# Nanobody variants against ribonuclease VapC

This site on ribonuclease VapC, from Alphaproteobacteria, mixes nonpolar and charged chemistry on a largely helical surface. Leucines, alanines and a phenylalanine lie among acidic side chains, so a binder has to cover hydrophobic surface while leaving those charges with water or a polar partner. All structures and binding effects described here are computed, and none has been tested experimentally.

Target sequence: MFVDASALTSILAAEGDAPELLARLQKARVRITSPLAVWETVLAISRILDLEVRHAHEAVEEFLALAEIQVTAVPPEARDHAIDAYDRYGKSRHPASLNFGDCFAYACARIAGVPLLYKGDDFPQTDIETA

Starting nanobody: EVQLVESGGGLVQPGGSLTLSCAASGFTFASSLMAWYRQAPGKKRELVAGITSSGSAYYMDSVKGRFTISRDNAKNSVYLQMNSLRAEDTAVYYCATIGRAGPRLILVWGQGTLVTVSS

Here is the predicted structure of the unmutated complex.
Amino acid sequence: MFVDASALTSILAAEGDAPELLARLQKARVRITSPLAVWETVLAISRILDLEVRHAHEAVEEFLALAEIQVTAVPPEARDHAIDAYDRYGKSRHPASLNFGDCFAYACARIAGVPLLYKGDDFPQTDIETA
Amino acid sequence: EVQLVESGGGLVQPGGSLTLSCAASGFTFASSLMAWYRQAPGKKRELVAGITSSGSAYYMDSVKGRFTISRDNAKNSVYLQMNSLRAEDTAVYYCATIGRAGPRLILVWGQGTLVTVSS
């Protein structure tokens, strides 16, 4: 599975659906994410939990290690998939309202051929397979 | 069975101190993320402090310099030293973990311990 920043953020911020997301996460044998998803998660955790960025970063990295989530490179072909995702589902273009980070999570999951783990109502309005 | 058991809560005057303890069992404590959360009446649960498996601590801004989180991996315990307590610190305090129980990832809270700061 590809783990989106929205799922990582929900788990680390202990939001109401964090136990359900964690249960779904642990069912996968292979768990990957991207440098972009990590970046988004650190900034979100810093803001939500009122933490210095470096401390939010340490917490995210420890969770990635604990949950055995590999950070994989964003390949050059991801740009084509992300641009297409924006054209079809992007903010101000579609009710799914995908932002920059969402489009690259979509792209990375499509390229890896794996379902996406996420929170919220944006991705269900797309054709992405839910993890 | 995964368990977190908080203790050390009570009634204290403003400016006073308390030490909260959390005893953990049923999971691999040494590799876990540990945290203290609190919930005041009518408010959402909020992070107070967290500590990584390596001992790096982080705090919400309103408690920095007053609260200290620590862990003792030999005793499977995490602590919250609370100094210079204020009325706004009144809440139920919860110990929480993200960790591993065998092959499973777990997210568990304790039952909570009440801290009341009142003159």
């Amino acid at each position: 599975m590809f783990v989106d920043a929205s799922a990582l953020t929900s788990i680390l911020a202990a939001e109401g659906d964090a136990p359900e997301l964690l249960a779904r996460l642990q069912k996968a044998r292979v768990r990957i994410t991207s440098p972009l998803a990590v970046w988004e998660t650190v900034l979100a955790i810093s803001r939500i939990l009122d933490l210095e960025v470096r401390h939010a970063h340490e917490a995210v990295e420890e969770f990635l290690a604990l949950a055995e989530i590999q950070v994989t490179a964003v390949p050059p072909e991801a740009r084509d998939h992300a641009i297409d995702a924006y054209d079809r589902y992007g903010k101000s273009r579609h009710p799914a309202s995908l932002n920059f980070g969402d489009c690259f999570a979509y792209a990375c999951a499509r390229i890896a051929g794996v379902p996406l783990l996420y929170k919220g109502d944006d991705f269900p309005q797309t054709d992405i397979e839910t993890a | 069975e995964v368990q977190l058991v908080e203790s050390g809560g009570g009634l204290v005057q403003p400016g006073g101190s308390l030490t909260l303890s959390c005893a953990a069992s049923g999971f691999t404590f040494a590799s876990s993320l540990m945290a203290w959360y609190r919930q005041a009446p009518g408010k959402k649960r909020e992070l107070v402090a967290g500590i990584t498996s390596s001992g790096s601590a982080y705090y919400m801004d309103s408690v920095k310099g007053r609260f200290t989180i620590s862990r003792d991996n030999a005793k499977n315990s995490v602590y919250l030293q609370m100094n210079s307590l204020r009325a706004e610190d009144t809440a139920v305090y919860y110990c929480a973990t993200i960790g591993r129980a065998g092959p499973r990832l777990i997210l568990v809270w304790g039952q909570g311990t009440l801290v009341t700061v009142s003159s």

Numbering runs sequentially along each chain and follows no antibody convention. Each variant is built on and compared with the reference, the best design up to that point.

## I98L and L107Q

The variant with I98L and L107Q, both in CDR3, looks like a better binder than the starting design in the model. L98 keeps the isoleucine's contact with target F63 and also reaches I11. At binder position 107, leucine rests against target A18 and P19, whereas glutamine hydrogen-bonds to the backbone of I11. Either the wider packing or the polar contact could supply the gain. Both mutations enter the reference.

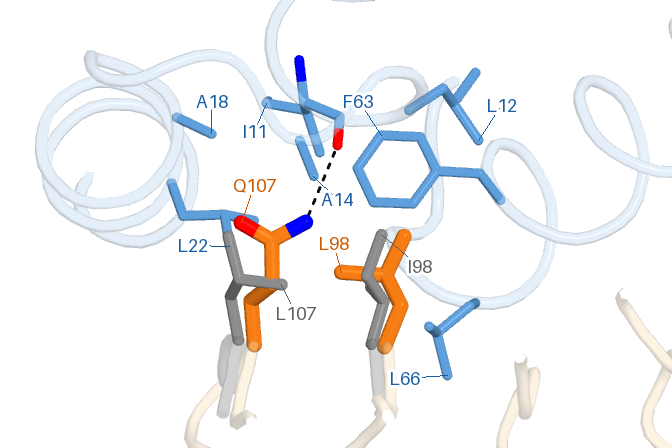
I98L and L107Q near target I11, A18 and F63, with old side chains gray, new ones orange and target residues blue. These views use one predicted model apiece and draw its polar contacts as dashes; some don't hold up in repeat predictions, and the text doesn't count them.

## L98V and L105G

Against the reference, this CDR3 variant loses heavily on predicted affinity. Binder L105 normally sits among target L22, Q26, L66 and A67, with its backbone hydrogen-bonded to Q26. Glycine removes that side chain, while valine shortens the one covering target I11 and F63. The variant cannot be placed reliably, so lost hydrophobic packing is only an inference, and neither mutation is kept.

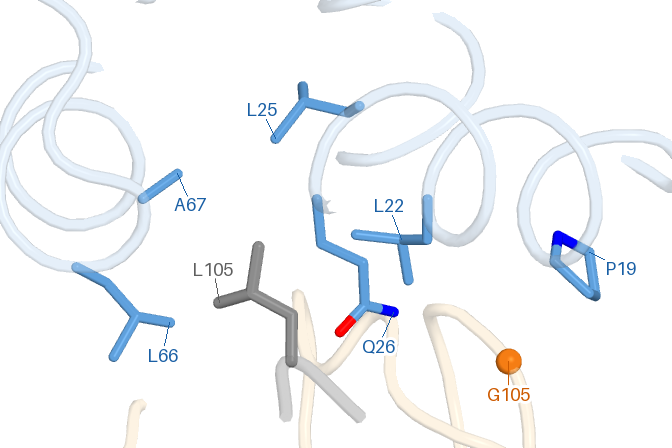
L105G laid onto the reference pose, beside target L22, Q26, L66 and A67.

## R100W

With R100W in CDR3, predicted binding suffers greatly. The arginine lies against target L66 and hydrogen-bonds to its backbone, despite the nearby positive charge of target R31. Tryptophan yields no trustworthy binding geometry, perhaps because its rigid rings cannot fit where a flexible chain does. R100 stays.

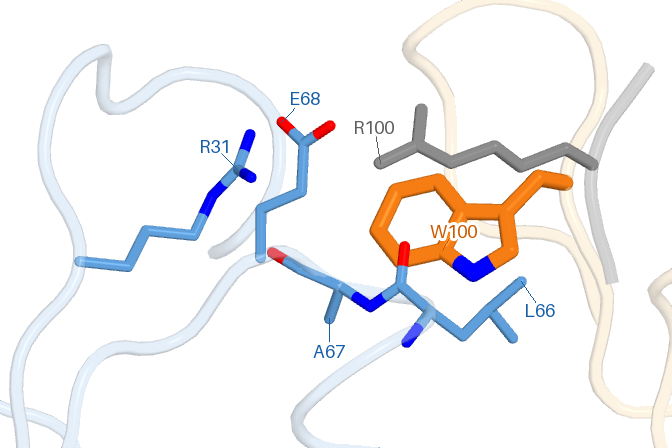
R100W superimposed on the reference pose, near target R31, L66 and E68.

## L33N and Y58Q

The L33N and Y58Q variant looks like a far worse binder than the reference, and its modeled position is uncertain. In the reference, CDR1 residue L33 contacts target E62, and CDR2 residue Y58 covers target L51 and H55. Polar amides may be costly to bury in these places, though the pairing hides each mutation's share. Both are dropped.

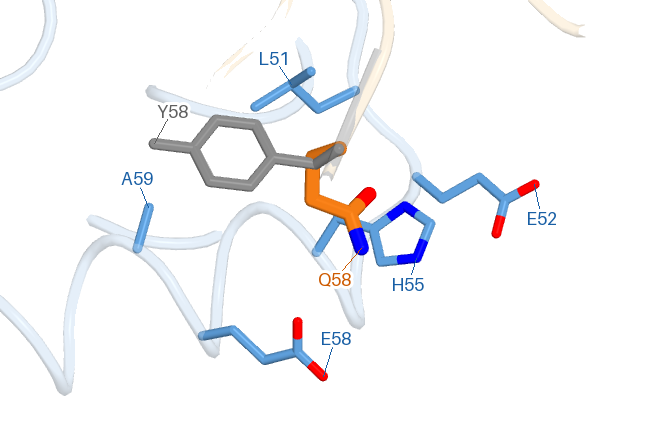
Y58Q laid onto the reference pose, facing target L51, H55 and A59.

## Q107M

Against the reference, Q107M loses on predicted affinity. This CDR3 mutation trades a hydrogen bond to the target's I11 backbone for nonpolar contact with I11 and A18, and binder R100 stops packing against target L66. A sizable hydrophobic side chain may suit this spot less well than a polar one. The reference keeps glutamine.

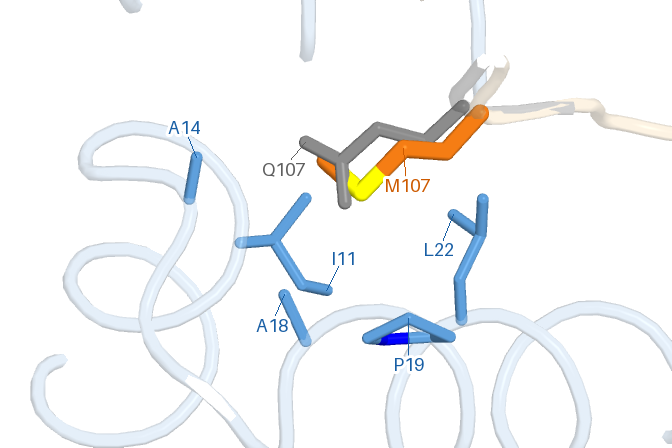
Q107M beside target I11, A14 and A18.

## T52I

With T52I in CDR2, modeled binding improves. Threonine only grazes target E62, while isoleucine settles against it. Glutamate has a hydrocarbon stretch beneath its charged tip, and replacing threonine's hydroxyl with an ethyl group plausibly covers that stretch better. The gain comes even though binder R100 loses its packing against target L66. I52 joins the reference.

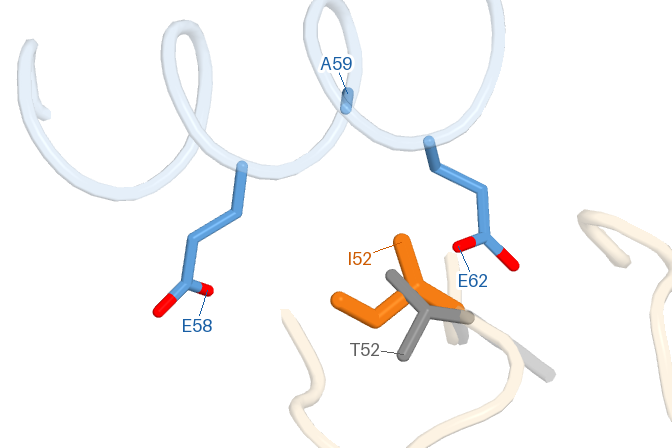
T52I beside target E58, A59 and E62.

## S53R

In the model, S53R looks like neither a better nor a worse binder than the reference. This CDR2 serine hydrogen-bonds to target E62 through both backbone and side chain. Arginine replaces those bonds with packing and a salt bridge to the same glutamate, apparently an even exchange once the cost of ordering a long, hydrated side chain is paid. Serine remains.

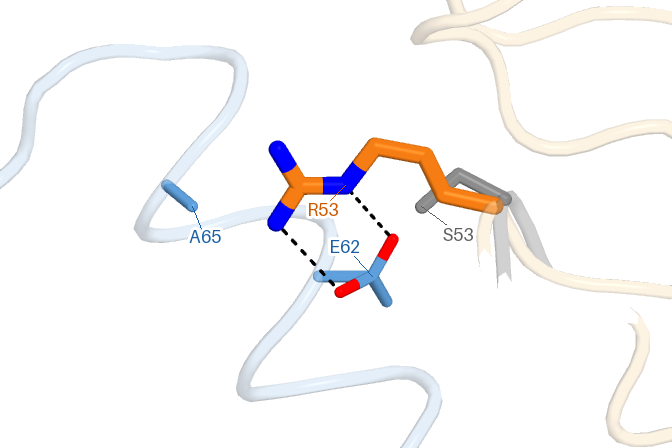
S53R near target E62 and A65.

## Y58M

Against the reference, Y58M wins on predicted affinity. Tyrosine and methionine at this CDR2 position both touch target L51, H55 and A59, so the contacts alone do not explain the gain. A flexible, nonpolar thioether may follow the surface more closely than a flat ring. M58 is carried forward.

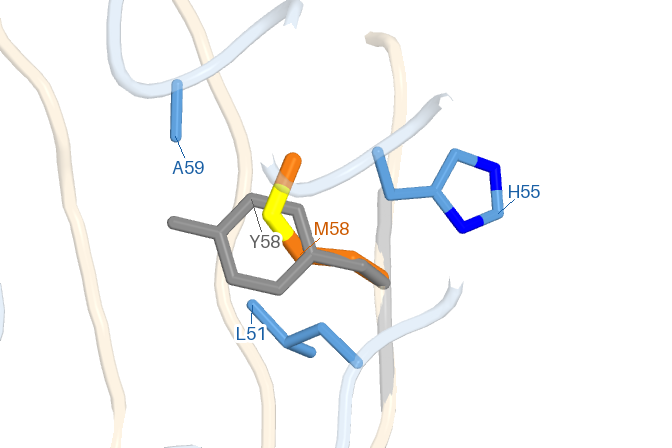
Y58M against target L51, H55 and A59.

## L105S

With L105S, predicted binding suffers severely. A small hydroxyl-bearing side chain replaces the CDR3 leucine that spans target L22, Q26, L66 and A67, and no dependable complex emerges. This single mutation shows that the model relies on L105, probably because it fills a hydrophobic hollow between helices. The reference is unchanged.

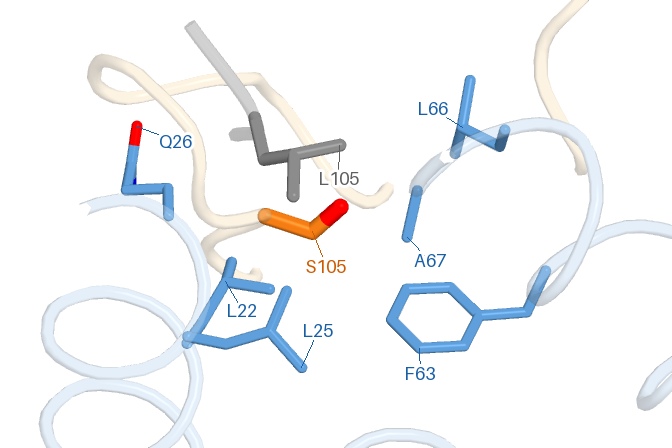
L105S overlaid on the reference pose, among target L22, Q26, L66 and A67.

## R100G

The R100G variant is predicted to be a far worse binder than the reference. Glycine removes the CDR3 side chain that reaches the target's L66 backbone, and the model finds no convincing placement. Lost contact, a floppier loop or both could be responsible. Arginine is retained.

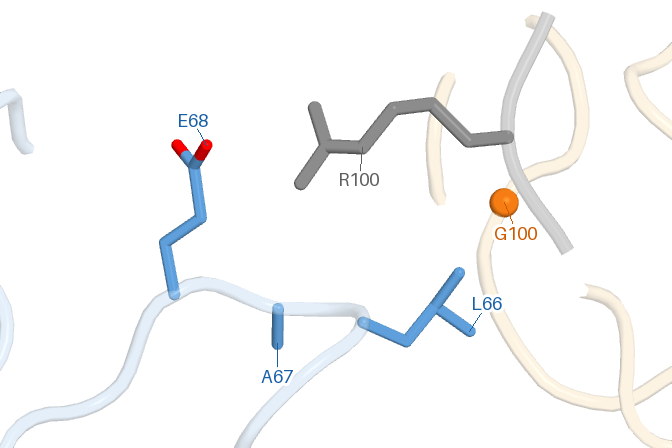
R100G laid onto the reference pose, near target L66, A67 and E68.

## Q107S

Against the reference, Q107S ties on computed affinity. Serine gives up the hydrogen bond to target I11 and only brushes A18, P19 and L22, while binder L105 loses its packing against target Q26. The glutamine's bond therefore seems dispensable, at least with a small polar replacement. Q107 stays in the reference.

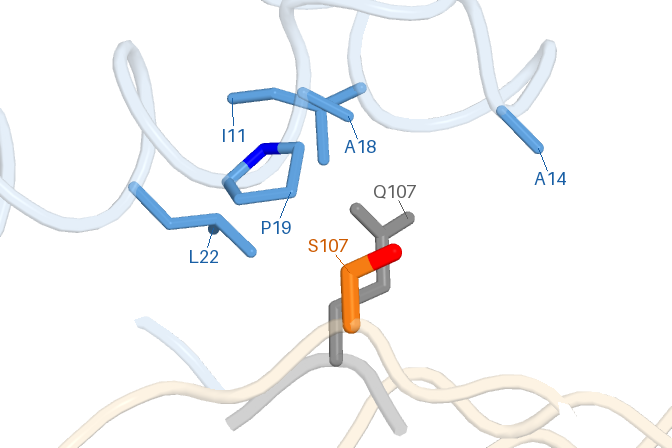
Q107S near target I11, A18, P19 and L22.

## R100M

With R100M, predicted binding is essentially unaffected. Methionine lies against target L66, with neither arginine's hydrogen bond to that backbone nor its like charge near target R31. Binder L105 also eases off target Q26. Taken with tryptophan and glycine, this suggests that position 100 needs length and flexibility more than charge. The tie leaves R100 in place.

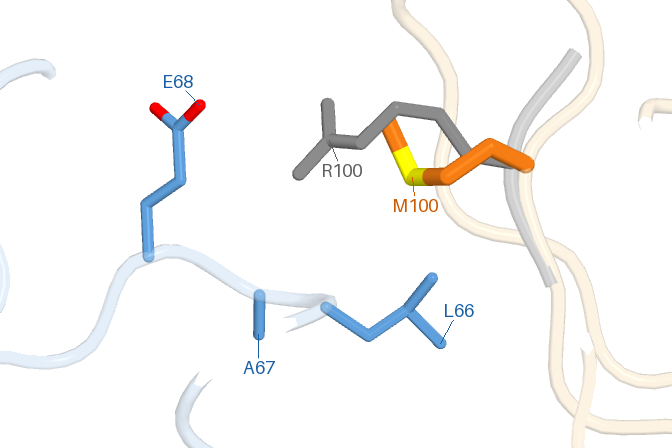
R100M beside target L66, A67 and E68.

## L98P and L105P

The double proline variant looks like a far worse binder than the reference in the model, and it sits differently on the target. Binder residue 98 leaves target I11 and F63 for E62 and L66, while residue 105 abandons its hollow and merely skims target A65. Proline restricts the backbone and lacks an amide hydrogen, so either mutation could distort CDR3. Neither is kept.

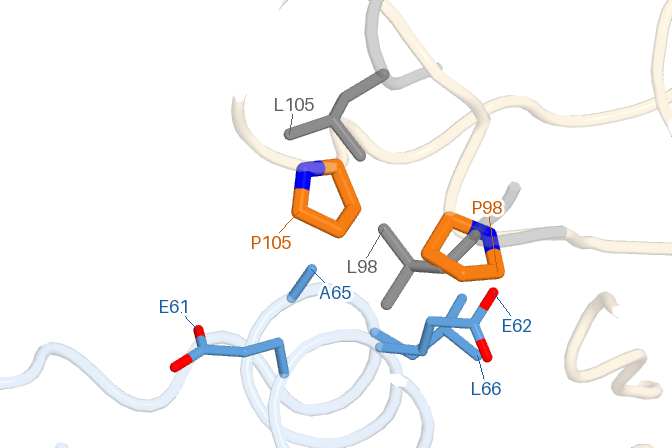
L98P and L105P near target E62, A65 and L66, with the reference binder laid onto the new pose.

## L98Y and L105H

Against the reference, the L98Y and L105H variant loses by a wide margin on predicted affinity. Rings bearing polar groups replace the leucines that cover target I11, F63, L22 and L66. Crowding or buried polarity may be the cause, but the bound geometry is uncertain and the two effects cannot be separated. Both leucines stay.

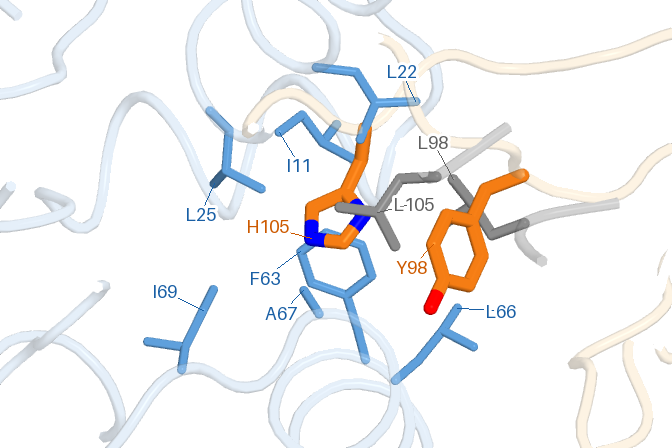
L98Y and L105H overlaid on the reference pose, among target I11, L22, F63 and L66.

## L105V

With L105V, modeled binding suffers sharply, and no reliable complex results. Valine is nonpolar like leucine, but it is shorter and branches next to the backbone. It probably cannot span the space between target L22 and L66, which suggests that this CDR3 position needs reach and shape as well as hydrophobicity. L105 is retained.

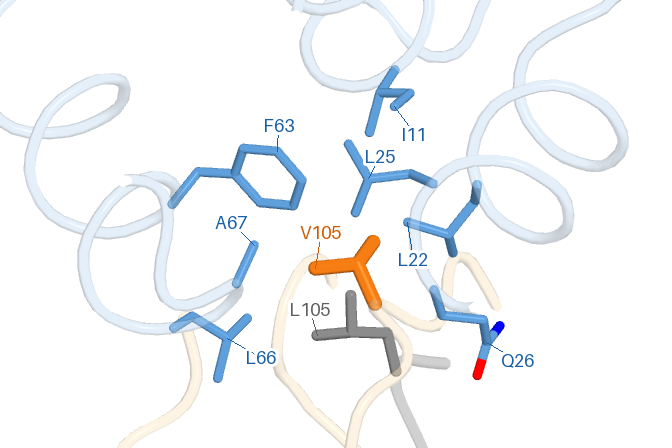
L105V laid onto the reference pose, among target L22, L25, Q26 and L66.

## I52F

The I52F variant is expected to be a worse binder than the reference. Phenylalanine extends this CDR2 contact from target E62 to E58 and A59. However, binder L33 loses its contacts with target A59 and E62, and framework D61 loses its backbone hydrogen bond to target D50. The ring seems to gain surface at the expense of the wider fit, so isoleucine stays.

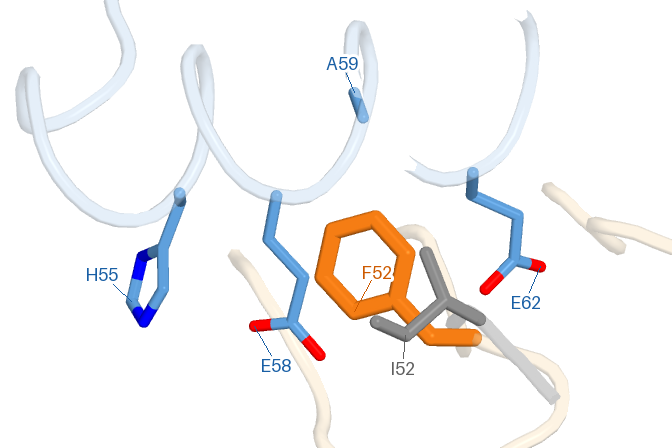
I52F against target E58, A59 and E62.

## A57Y and L98I

Against the reference, the A57Y and L98I variant loses on predicted affinity. CDR2 residue 57 hardly meets target H55 as either alanine or tyrosine. Binder I98 holds target F63 but no longer reaches I11, while binder I52 picks up target E58. The missing I11 contact is a plausible cause, though the tyrosine may contribute. Neither mutation is adopted.

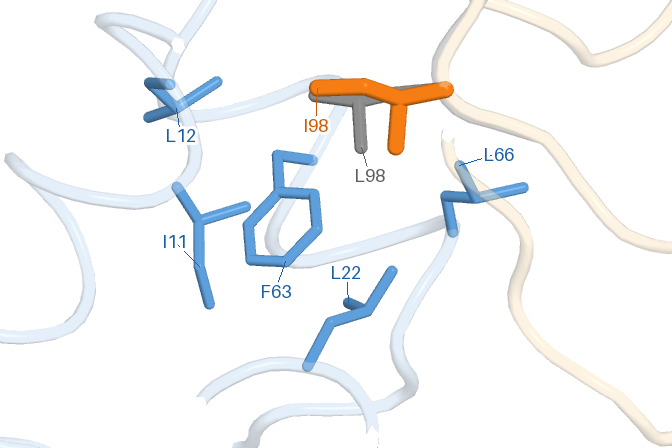
L98I near target I11, F63 and L66.

## S31H and A57F

With S31H in CDR1 and A57F in CDR2, predicted binding suffers. Before and after, binder residue 31 only grazes target E62 and L66, and residue 57 does the same at target H55. The larger rings add no substantial contact, and the contacts leave the loss unexplained. The reference stands.

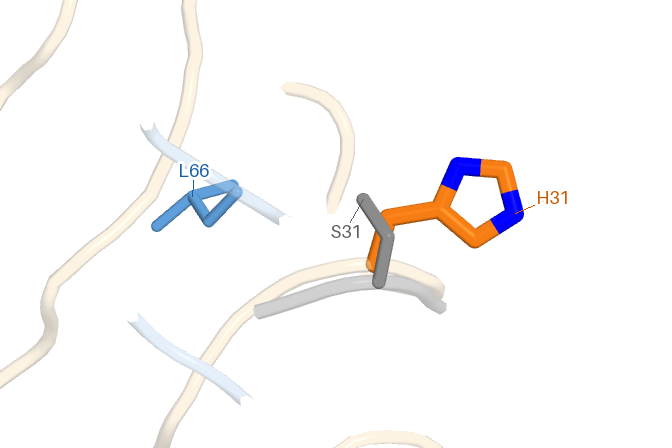
S31H near target L66.

## T52I, Y58M, I98L and L107Q together

The best design overall carries these four mutations. It is predicted to bind far better than the starting nanobody, and its interface is modeled with confidence.

Final nanobody: EVQLVESGGGLVQPGGSLTLSCAASGFTFASSLMAWYRQAPGKKRELVAGIISSGSAMYMDSVKGRFTISRDNAKNSVYLQMNSLRAEDTAVYYCATLGRAGPRLIQVWGQGTLVTVSS

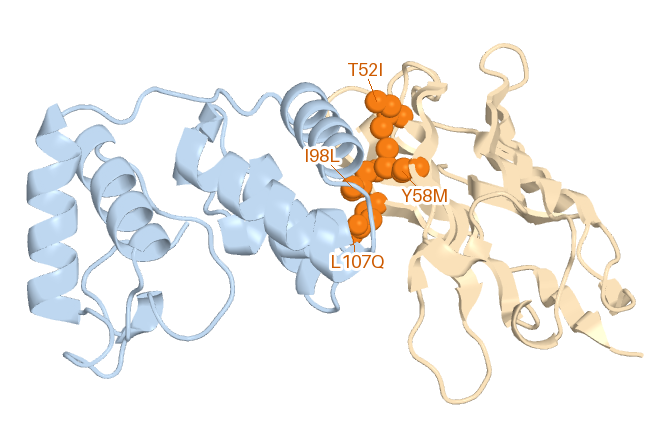
The whole final complex, with the target pale blue, the binder pale orange and the T52I, Y58M, I98L and L107Q side chains as orange spheres.

## What this target wants from a binder

The predictions favor a CDR3 that presents leucines to the target's nonpolar helical surface. L105 is the clearest requirement, since serine or even valine there is very costly. L98 covers target I11 and F63, although its evidence comes entirely from paired mutations. Binder position 100 favors a long, flexible chain, arginine or methionine, beside target L66. Position 107 does about equally well with glutamine or serine and worse with methionine.

In CDR2, the models favor moderately sized nonpolar side chains, with isoleucine at 52 against target E62 and methionine at 58 over target L51, H55 and A59. Polar partners meet the acidic residues around them: binder S53 with target E62, binder S56 with target E58, and framework K64 with target E52. Arginine at 53 is tolerated but brings no predicted gain.

The predictions argue against glycine or tryptophan at binder position 100, a shorter side chain at 105 and phenylalanine at 52. Paired mutations also caution against prolines or polar rings at 98 and 105, amides at 33 and 58, and added rings at the peripheral positions 31 and 57.